A binder for this site must cover exposed hydrocarbon while accommodating the charged groups scattered through it. The target, a RelE/ParE family toxin of a type II toxin-antitoxin system from unclassified Flavobacteriales, presents helices on which Y19, L24, F33 and L37 mingle with R16, R20 and D41, beside a strand bearing E8, I9 and I11. The binder is an antibody Fv. All structures and effects on binding described here come from a model's assessment of the interface, not from measurement.

Target sequence: MVEQQHYEIEITHPARKRYREEILNYLLDNFSFERALKINDNITELVATLSTIPERGTLEQQLENYHQKFRFILHKETRNLEIKIIYYVNQSIKKVYVTDFFPVLMYPEKLKRRN

Starting Fv: VH: EVQLQESGPSLVKPSQTLSLTCSVTGDSVSSNSWSWIRKFPGNKLEYMGYIFKSGLTVYHPSLKSRISITRDTSKNQHYLQLSSVTTEDTATYYCANGPLDYWGEGTLVTVSA VL: DIVLTQSPATLSVTPGDSVSLSCRASQSVNVLLHWYQQKSHESPRLLIKYISIRESGIPSRFSGSGSGTDFTLSINSVETEDFGMYFCQQDFLFKFTFGGGTKLEIK

Modelled complex:
């Protein structure tokens, strides 16, 4: 079996800023602390999957005017929480640049306690 | 309770591959994520890499061409390989779980001619 | 890449003193900042997770505070068993880094 090419992942400053200030704060405000950290882990792991076969992501038509070919993958945590991870690939240096964490769906949902 | 133990050679020659084993007890290696960290002379810690529960790996950029982290679920172990070592790779090597709340005892590896 | 700068590099104190150790991040890490202790000939031990949450079994004389980029580990009434190295660590989006450490030593 031929081993896959392994890409380095860089998360750009604007993407880190959006995640830190909008996404993670939303998670901490709308879920229990433990659940919010679990969702953070799930999103983090999905980003890490871009280290292999990053061309699998859908071409982002709204950004086709740019020099780079922007792609996205989706994180679907719940029916009310869906994040679009926007990135491009530099093949010459085997590097993936994550440029945004865009909240496609991010609406409050109250969880009912069973006890 | 999770327990971790590093094992492997204490002396490696330059240009060789350093290979270390982390034996895990109290948890399944496939049920969690795992990390490798090293401490240089002078008390500087460096995070080396991470293997997710899925088996996916992430490596420190400075090591990405030389590092491999793998696991074997049947032996309940995970492994570090670092190729083309130099004397600058002399350090105490630790395995840990992903969140770094359980650490092995550490093993000193000296790279010397 | 996020750099954690710890100060001071060395802190010399007498048992019973209260001390504060500083960690400053080059960029905000939100709540994802943790503190470790490493005594001579021991592995690192998690003290404080997520800025201010004490790990189970950690004495109440240890506390953490701060936000965003500026973080503090406080030790009220240092005991002889507390001497050693202290590291901050961040894990924002799997880009894990450690601070350079602060050595707490007997005066």

Numbering is sequential along each chain. Antibody residues are labelled heavy-chain or light-chain, and unlabelled residues are the toxin's. Each trial is compared with the parent sequence, the best design up to that point.

The first trial changes light-chain F to G at position 92 and F to V at position 94, both in CDR-L3. The former ring lies against R16, Y19 and R20, the latter against I9, T44, V47 and A48. Predicted affinity is about the same, and the parent sequence stays. The valine keeps most of its neighbours, and although the glycine only grazes R20, light-chain I2, V29 and Q90 pick up contacts with the arginines, which may compensate.

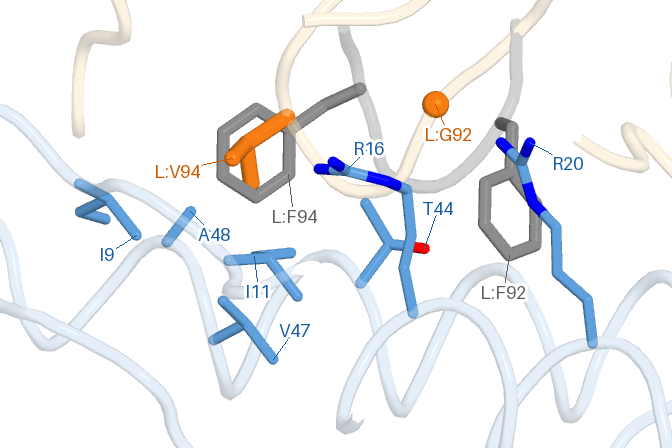
Light-chain F to G at 92 and F to V at 94 near R16, R20, I9 and A48, with old side chains gray, new ones orange and target residues blue. Each close-up shows one of several predicted models, with close polar atoms joined by dashes; the text goes by what most predictions agree on, which may be fewer bonds.

The second trial substitutes light-chain Y to L at position 50, which rests on F33 and L37, and F to L at position 94, beside I9 and V47. The pair is expected to hurt greatly. Light-chain L50 keeps both partners, whereas light-chain L94 retains only A48. Since valine is tolerated at 94, the missing tyrosine is a plausible cause.

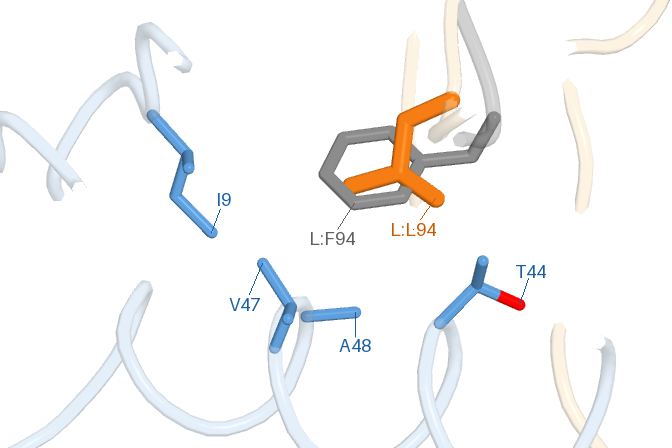
Light-chain F to L at 94, with I9, T44, V47 and A48.

Next come light-chain S to I at position 28, which touches R20 and hydrogen-bonds to it through the backbone, and F to W at position 92, against R16, Y19 and R20. Predicted affinity is lower. The isoleucine loses that hydrogen bond, and the tryptophan gains a backbone bond to R16 but leaves Y19. Light-chain N30 also loses its bond to R20, suggesting that added bulk displaces the loops.

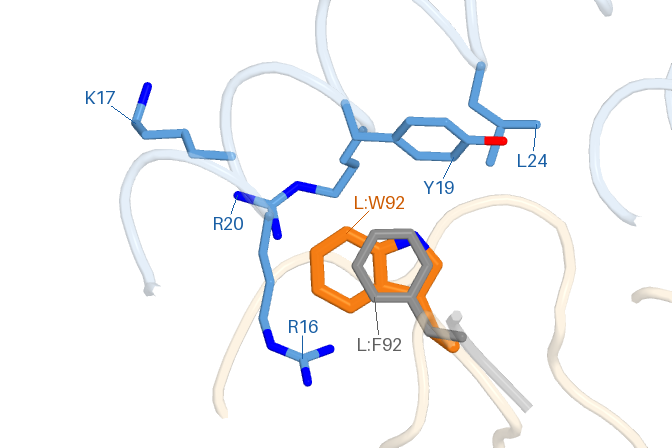
Light-chain F to W at 92, with R16, Y19, R20 and L24.

The fourth trial pairs light-chain L to F at position 32, touching L24, with L to V at position 93, nestled among I11, Y19 and F101. This is predicted to diminish binding. The phenylalanine adds L37 and N40, but the valine, despite a backbone bond to R16, no longer reaches F101. A shorter side chain may underfill this hydrophobic patch.

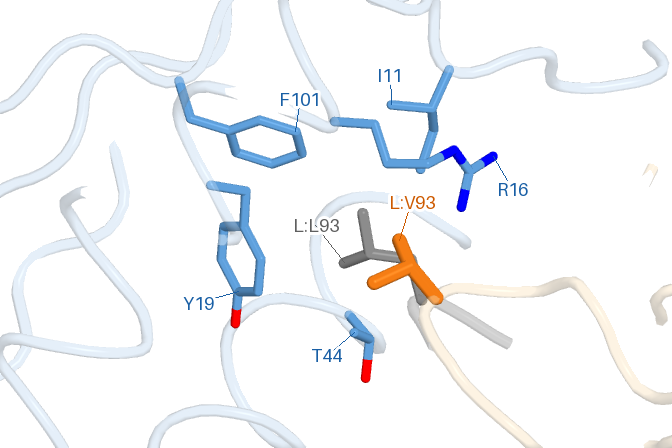
Light-chain L to V at 93, with I11, Y19 and F101.

In the fifth trial, heavy-chain P to K at position 99 alters a CDR-H3 residue with no steady contact, and light-chain F to N at position 94 removes the ring beside I9, T44, V47 and A48. The combination is expected to help, and it becomes the parent sequence. The lysine forms a salt bridge with D41, while the asparagine just brushes T44. The new charge pair probably outweighs the lost packing, though neither substitution is tested alone.

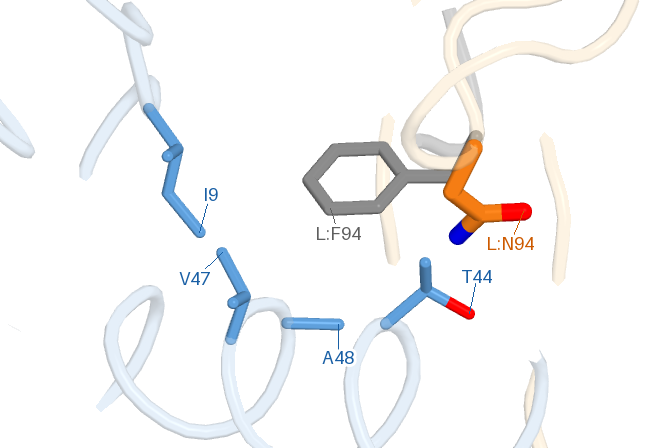
Light-chain F to N at 94, with I9, T44, V47 and A48.

The sixth trial makes light-chain L to G at position 93, now contacting I11, R16, Y19 and F101, and N to D at position 94, near T44. Predicted affinity is much lower. The aspartate gains a salt bridge with R16 and a hydrogen bond to the I11 backbone, but the glycine leaves the hydrophobic patch nearly bare. The polar gains apparently cannot replace the leucine.

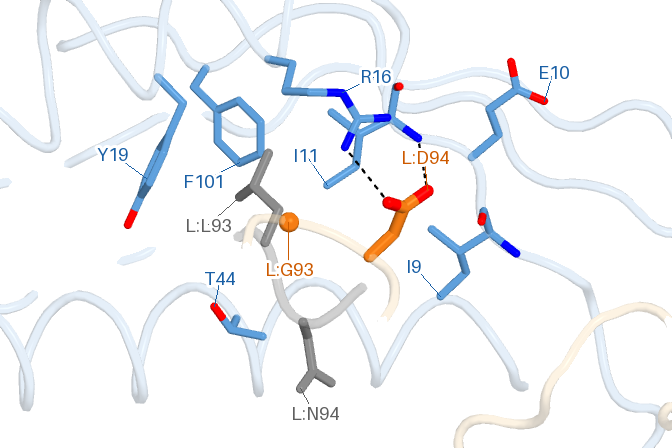
Light-chain L to G at 93 and N to D at 94, with I11, R16, Y19 and F101.

Another trial combines light-chain L to G at position 93 with F to H at position 92, neighbours that both touch R16 and Y19. These are predicted to diminish binding severely. The model cannot place the antibody reliably, so no new contacts can be read. Stripping hydrophobic surface from adjacent positions may leave CDR-L3 without an anchor.

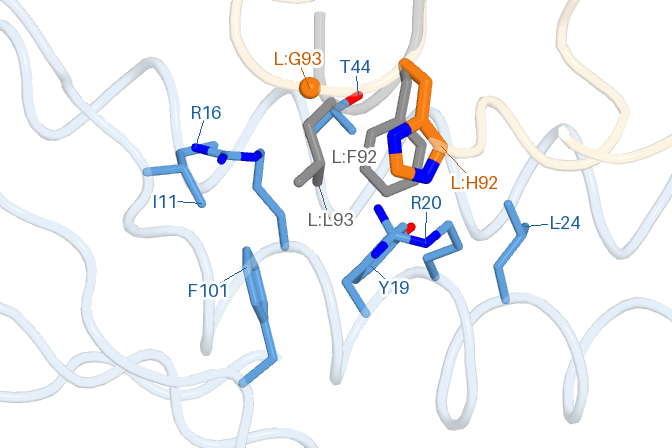
Light-chain F to H at 92 and L to G at 93, overlaid on the earlier design's pose near I11, R16, Y19 and R20.

The eighth trial takes heavy-chain K to N at position 99, the partner of D41, and light-chain N to Y at position 30, which touches L24 and hydrogen-bonds to N25 and the R20 backbone. Predicted affinity is far lower. The binding geometry is again uncertain. Asparagine cannot supply the lysine's charge, and a rigid ring may crowd the helix.

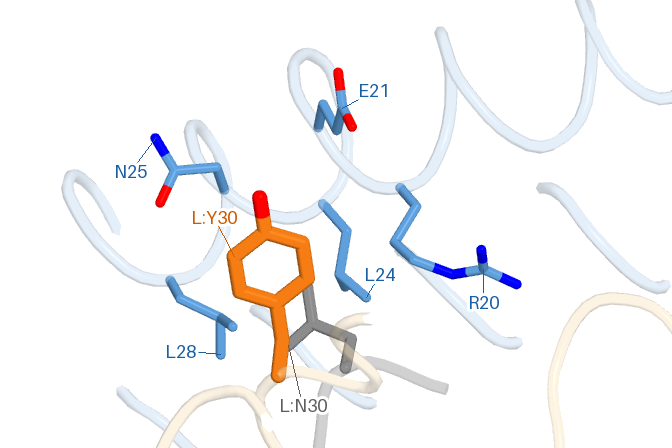
Light-chain N to Y at 30, with R20, L24 and N25.

The ninth trial tries light-chain N to M at position 30, along with heavy-chain T to Y at position 57, a CDR-H2 residue hydrogen-bonded to H6. Together they are predicted to boost binding, and both enter the parent sequence. The flexible methionine trades hydrogen bonds for packing along R20, L24 and N25. The tyrosine keeps the backbone bond to H6 and lies against it, while heavy-chain Y59 loses that contact. Closer surface fit at either site could explain the gain.

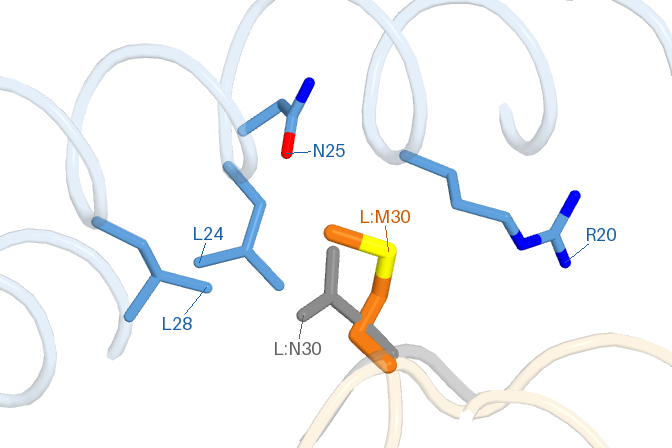
Light-chain N to M at 30, with R20, L24, N25 and L28.

The tenth trial introduces heavy-chain Y to F at position 57, against H6, and light-chain L to N at position 32, at the fringe of L24, L37 and N40. The pair is expected to hurt badly. The phenylalanine preserves the H6 contacts, the asparagine remains peripheral, and light-chain M30 slips off N25. These small shifts do not explain so large a loss.

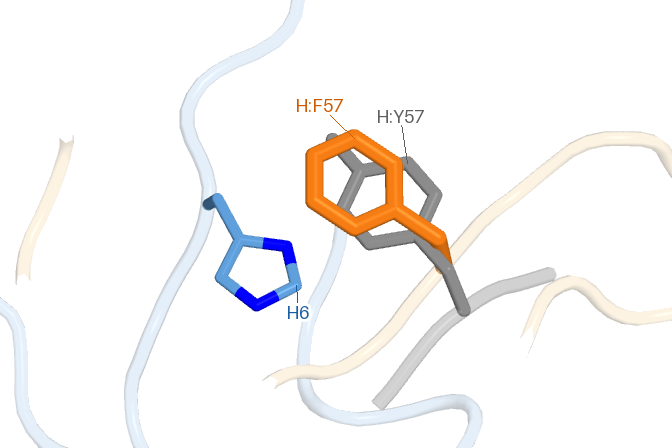
Heavy-chain Y to F at 57, with H6.

Heavy-chain Y to Q at position 57, beside H6, then accompanies light-chain L to I at position 93, among I11, R16, Y19 and F101. Predicted affinity falls sharply. The glutamine only skims H6 and lacks the backbone bond, while the isoleucine keeps the hydrophobic partners but misses R16. Both the lost ring and the altered branching could contribute.

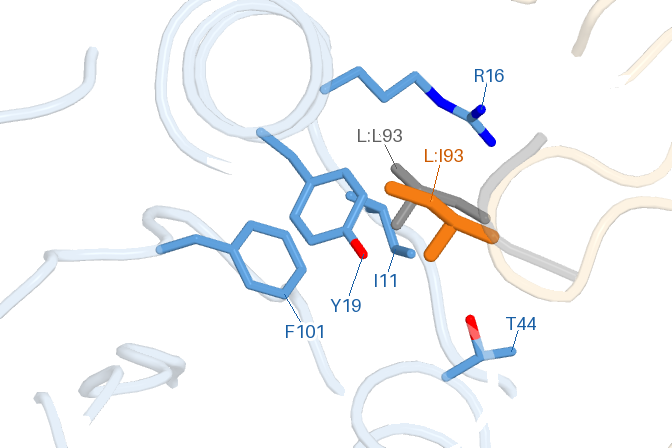
Light-chain L to I at 93, with I11, R16, Y19 and F101.

The twelfth trial joins heavy-chain F to M at position 52, lying on E45 and A48, to light-chain F to W at position 92, which now reaches L24 as well as R16, Y19 and R20. This is predicted to diminish binding greatly. The methionine keeps only A48, the tryptophan loses L24, and light-chain Q27 no longer bonds to R16. As in the third trial, the larger ring may fit poorly.

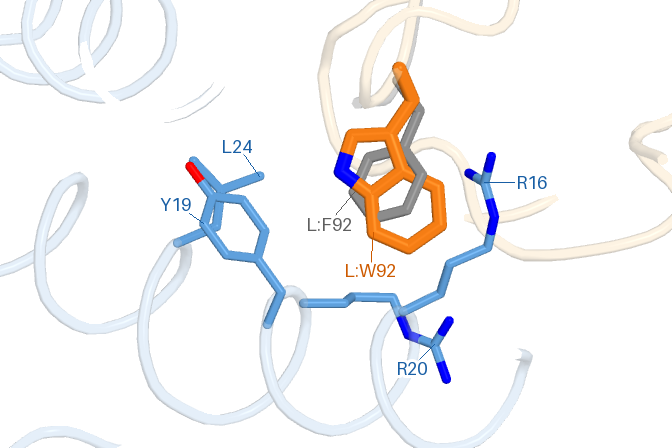
Light-chain F to W at 92, with R16, Y19, R20 and L24.

The thirteenth trial couples heavy-chain Y to F at position 57, at H6, with light-chain Y to R at position 50, on F33 and L37. Predicted affinity is far lower. The phenylalanine loses its backbone bond, the arginine and light-chain V31 and I53 all leave F33, and the D41 salt bridge disappears. A charged group seems ill suited to this nonpolar surface.

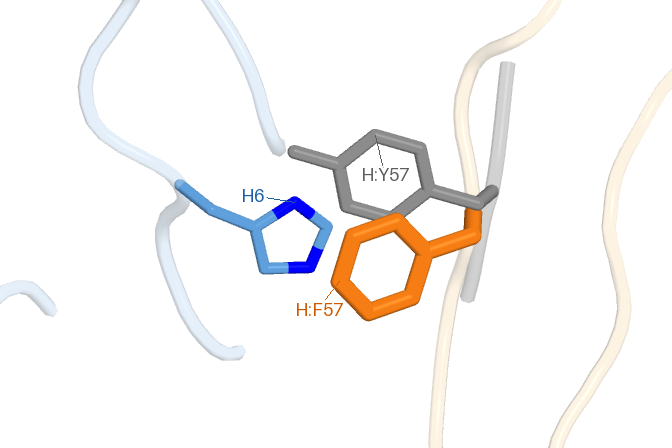
Heavy-chain Y to F at 57, with H6.

The fourteenth trial makes light-chain Y to V at position 50, over F33 and L37, and K to M at position 95, hydrogen-bonded to the I9 backbone. These are expected to hurt substantially. The antibody shifts, with the valine touching L28 and F33 and the methionine merely grazing R16. The bonds to I9, H6 and D41 are lost, suggesting that one or both original residues help hold the orientation.

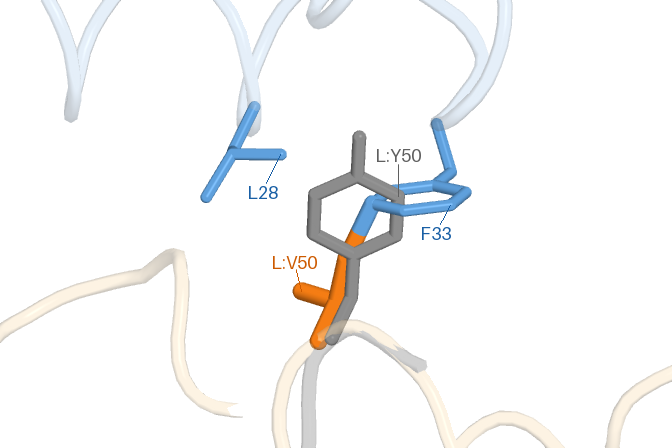
Light-chain Y to V at 50 near L28 and F33, with the old binder overlaid on the new pose.

In the fifteenth trial, heavy-chain K to Y at position 99 replaces the partner of D41, and light-chain L to Y at position 93 replaces the residue against I11, Y19 and F101. Predicted affinity drops steeply. No dependable arrangement emerges, but the charge pair is necessarily gone, and tyrosine may be too large for the leucine's niche.

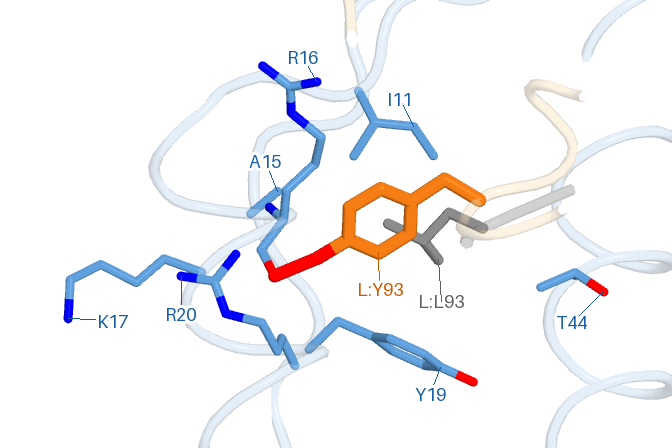
Light-chain L to Y at 93, with I11, R16 and Y19.

The sixteenth trial changes heavy-chain F to N at position 52, against E45 and A48, and L to V at position 56, against T49. Predicted affinity is higher, and both substitutions are kept. The asparagine makes no steady contact, while the valine touches both A48 and T49. Smaller side chains may let CDR-H2 settle against the helix. The ring at 52 appears dispensable, which points to the tryptophan as the likelier liability in the twelfth trial.

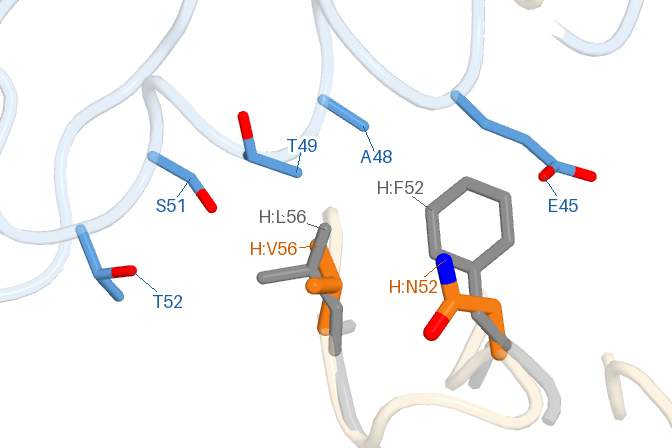
Heavy-chain F to N at 52 and L to V at 56, with E45, A48 and T49.

This design is the best overall, with a confidently modelled interface and predicted affinity far above the start. It carries heavy-chain N52, V56, Y57 and K99 and light-chain M30 and N94.

Final Fv: VH: EVQLQESGPSLVKPSQTLSLTCSVTGDSVSSNSWSWIRKFPGNKLEYMGYINKSGVYVYHPSLKSRISITRDTSKNQHYLQLSSVTTEDTATYYCANGKLDYWGEGTLVTVSA VL: DIVLTQSPATLSVTPGDSVSLSCRASQSVMVLLHWYQQKSHESPRLLIKYISIRESGIPSRFSGSGSGTDFTLSINSVETEDFGMYFCQQDFLNKFTFGGGTKLEIK

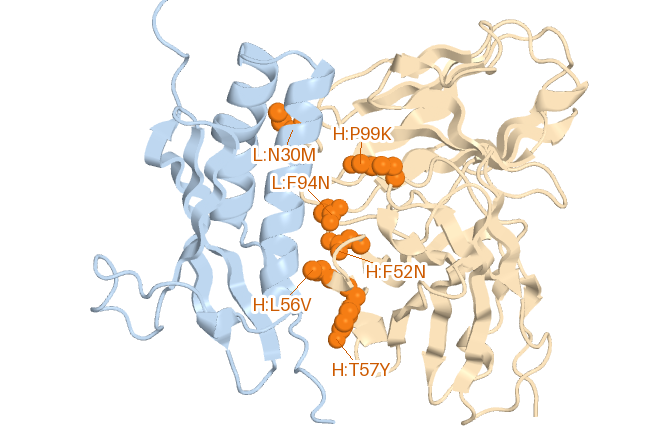
The final complex, with the target pale blue, the binder pale orange and side chains that differ from the start as orange spheres.

Because the substitutions come in pairs, preferences at single positions remain inferences. The predictions favor a hydrophobic centre supplied by the light chain: leucine at 93 against I11, Y19 and F101, tyrosine at 50 over F33 and L37, and flexible methionine at 30 along R20, L24 and N25. Light-chain F92 covers the helix around Y19, although glycine is tolerated there in one pairing, and light-chain 94 needs no ring. Around this centre they favor heavy-chain lysine at 99 opposite D41, tyrosine at 57 against H6 and compact residues at 52 and 56, with the bonds from heavy-chain K64 to E8 and light-chain K95 to I9 preserved. They argue against shrinking, enlarging or rebranching light-chain L93, replacing light-chain Y50, putting tryptophan at light-chain 92, or giving up heavy-chain Y57 or K99.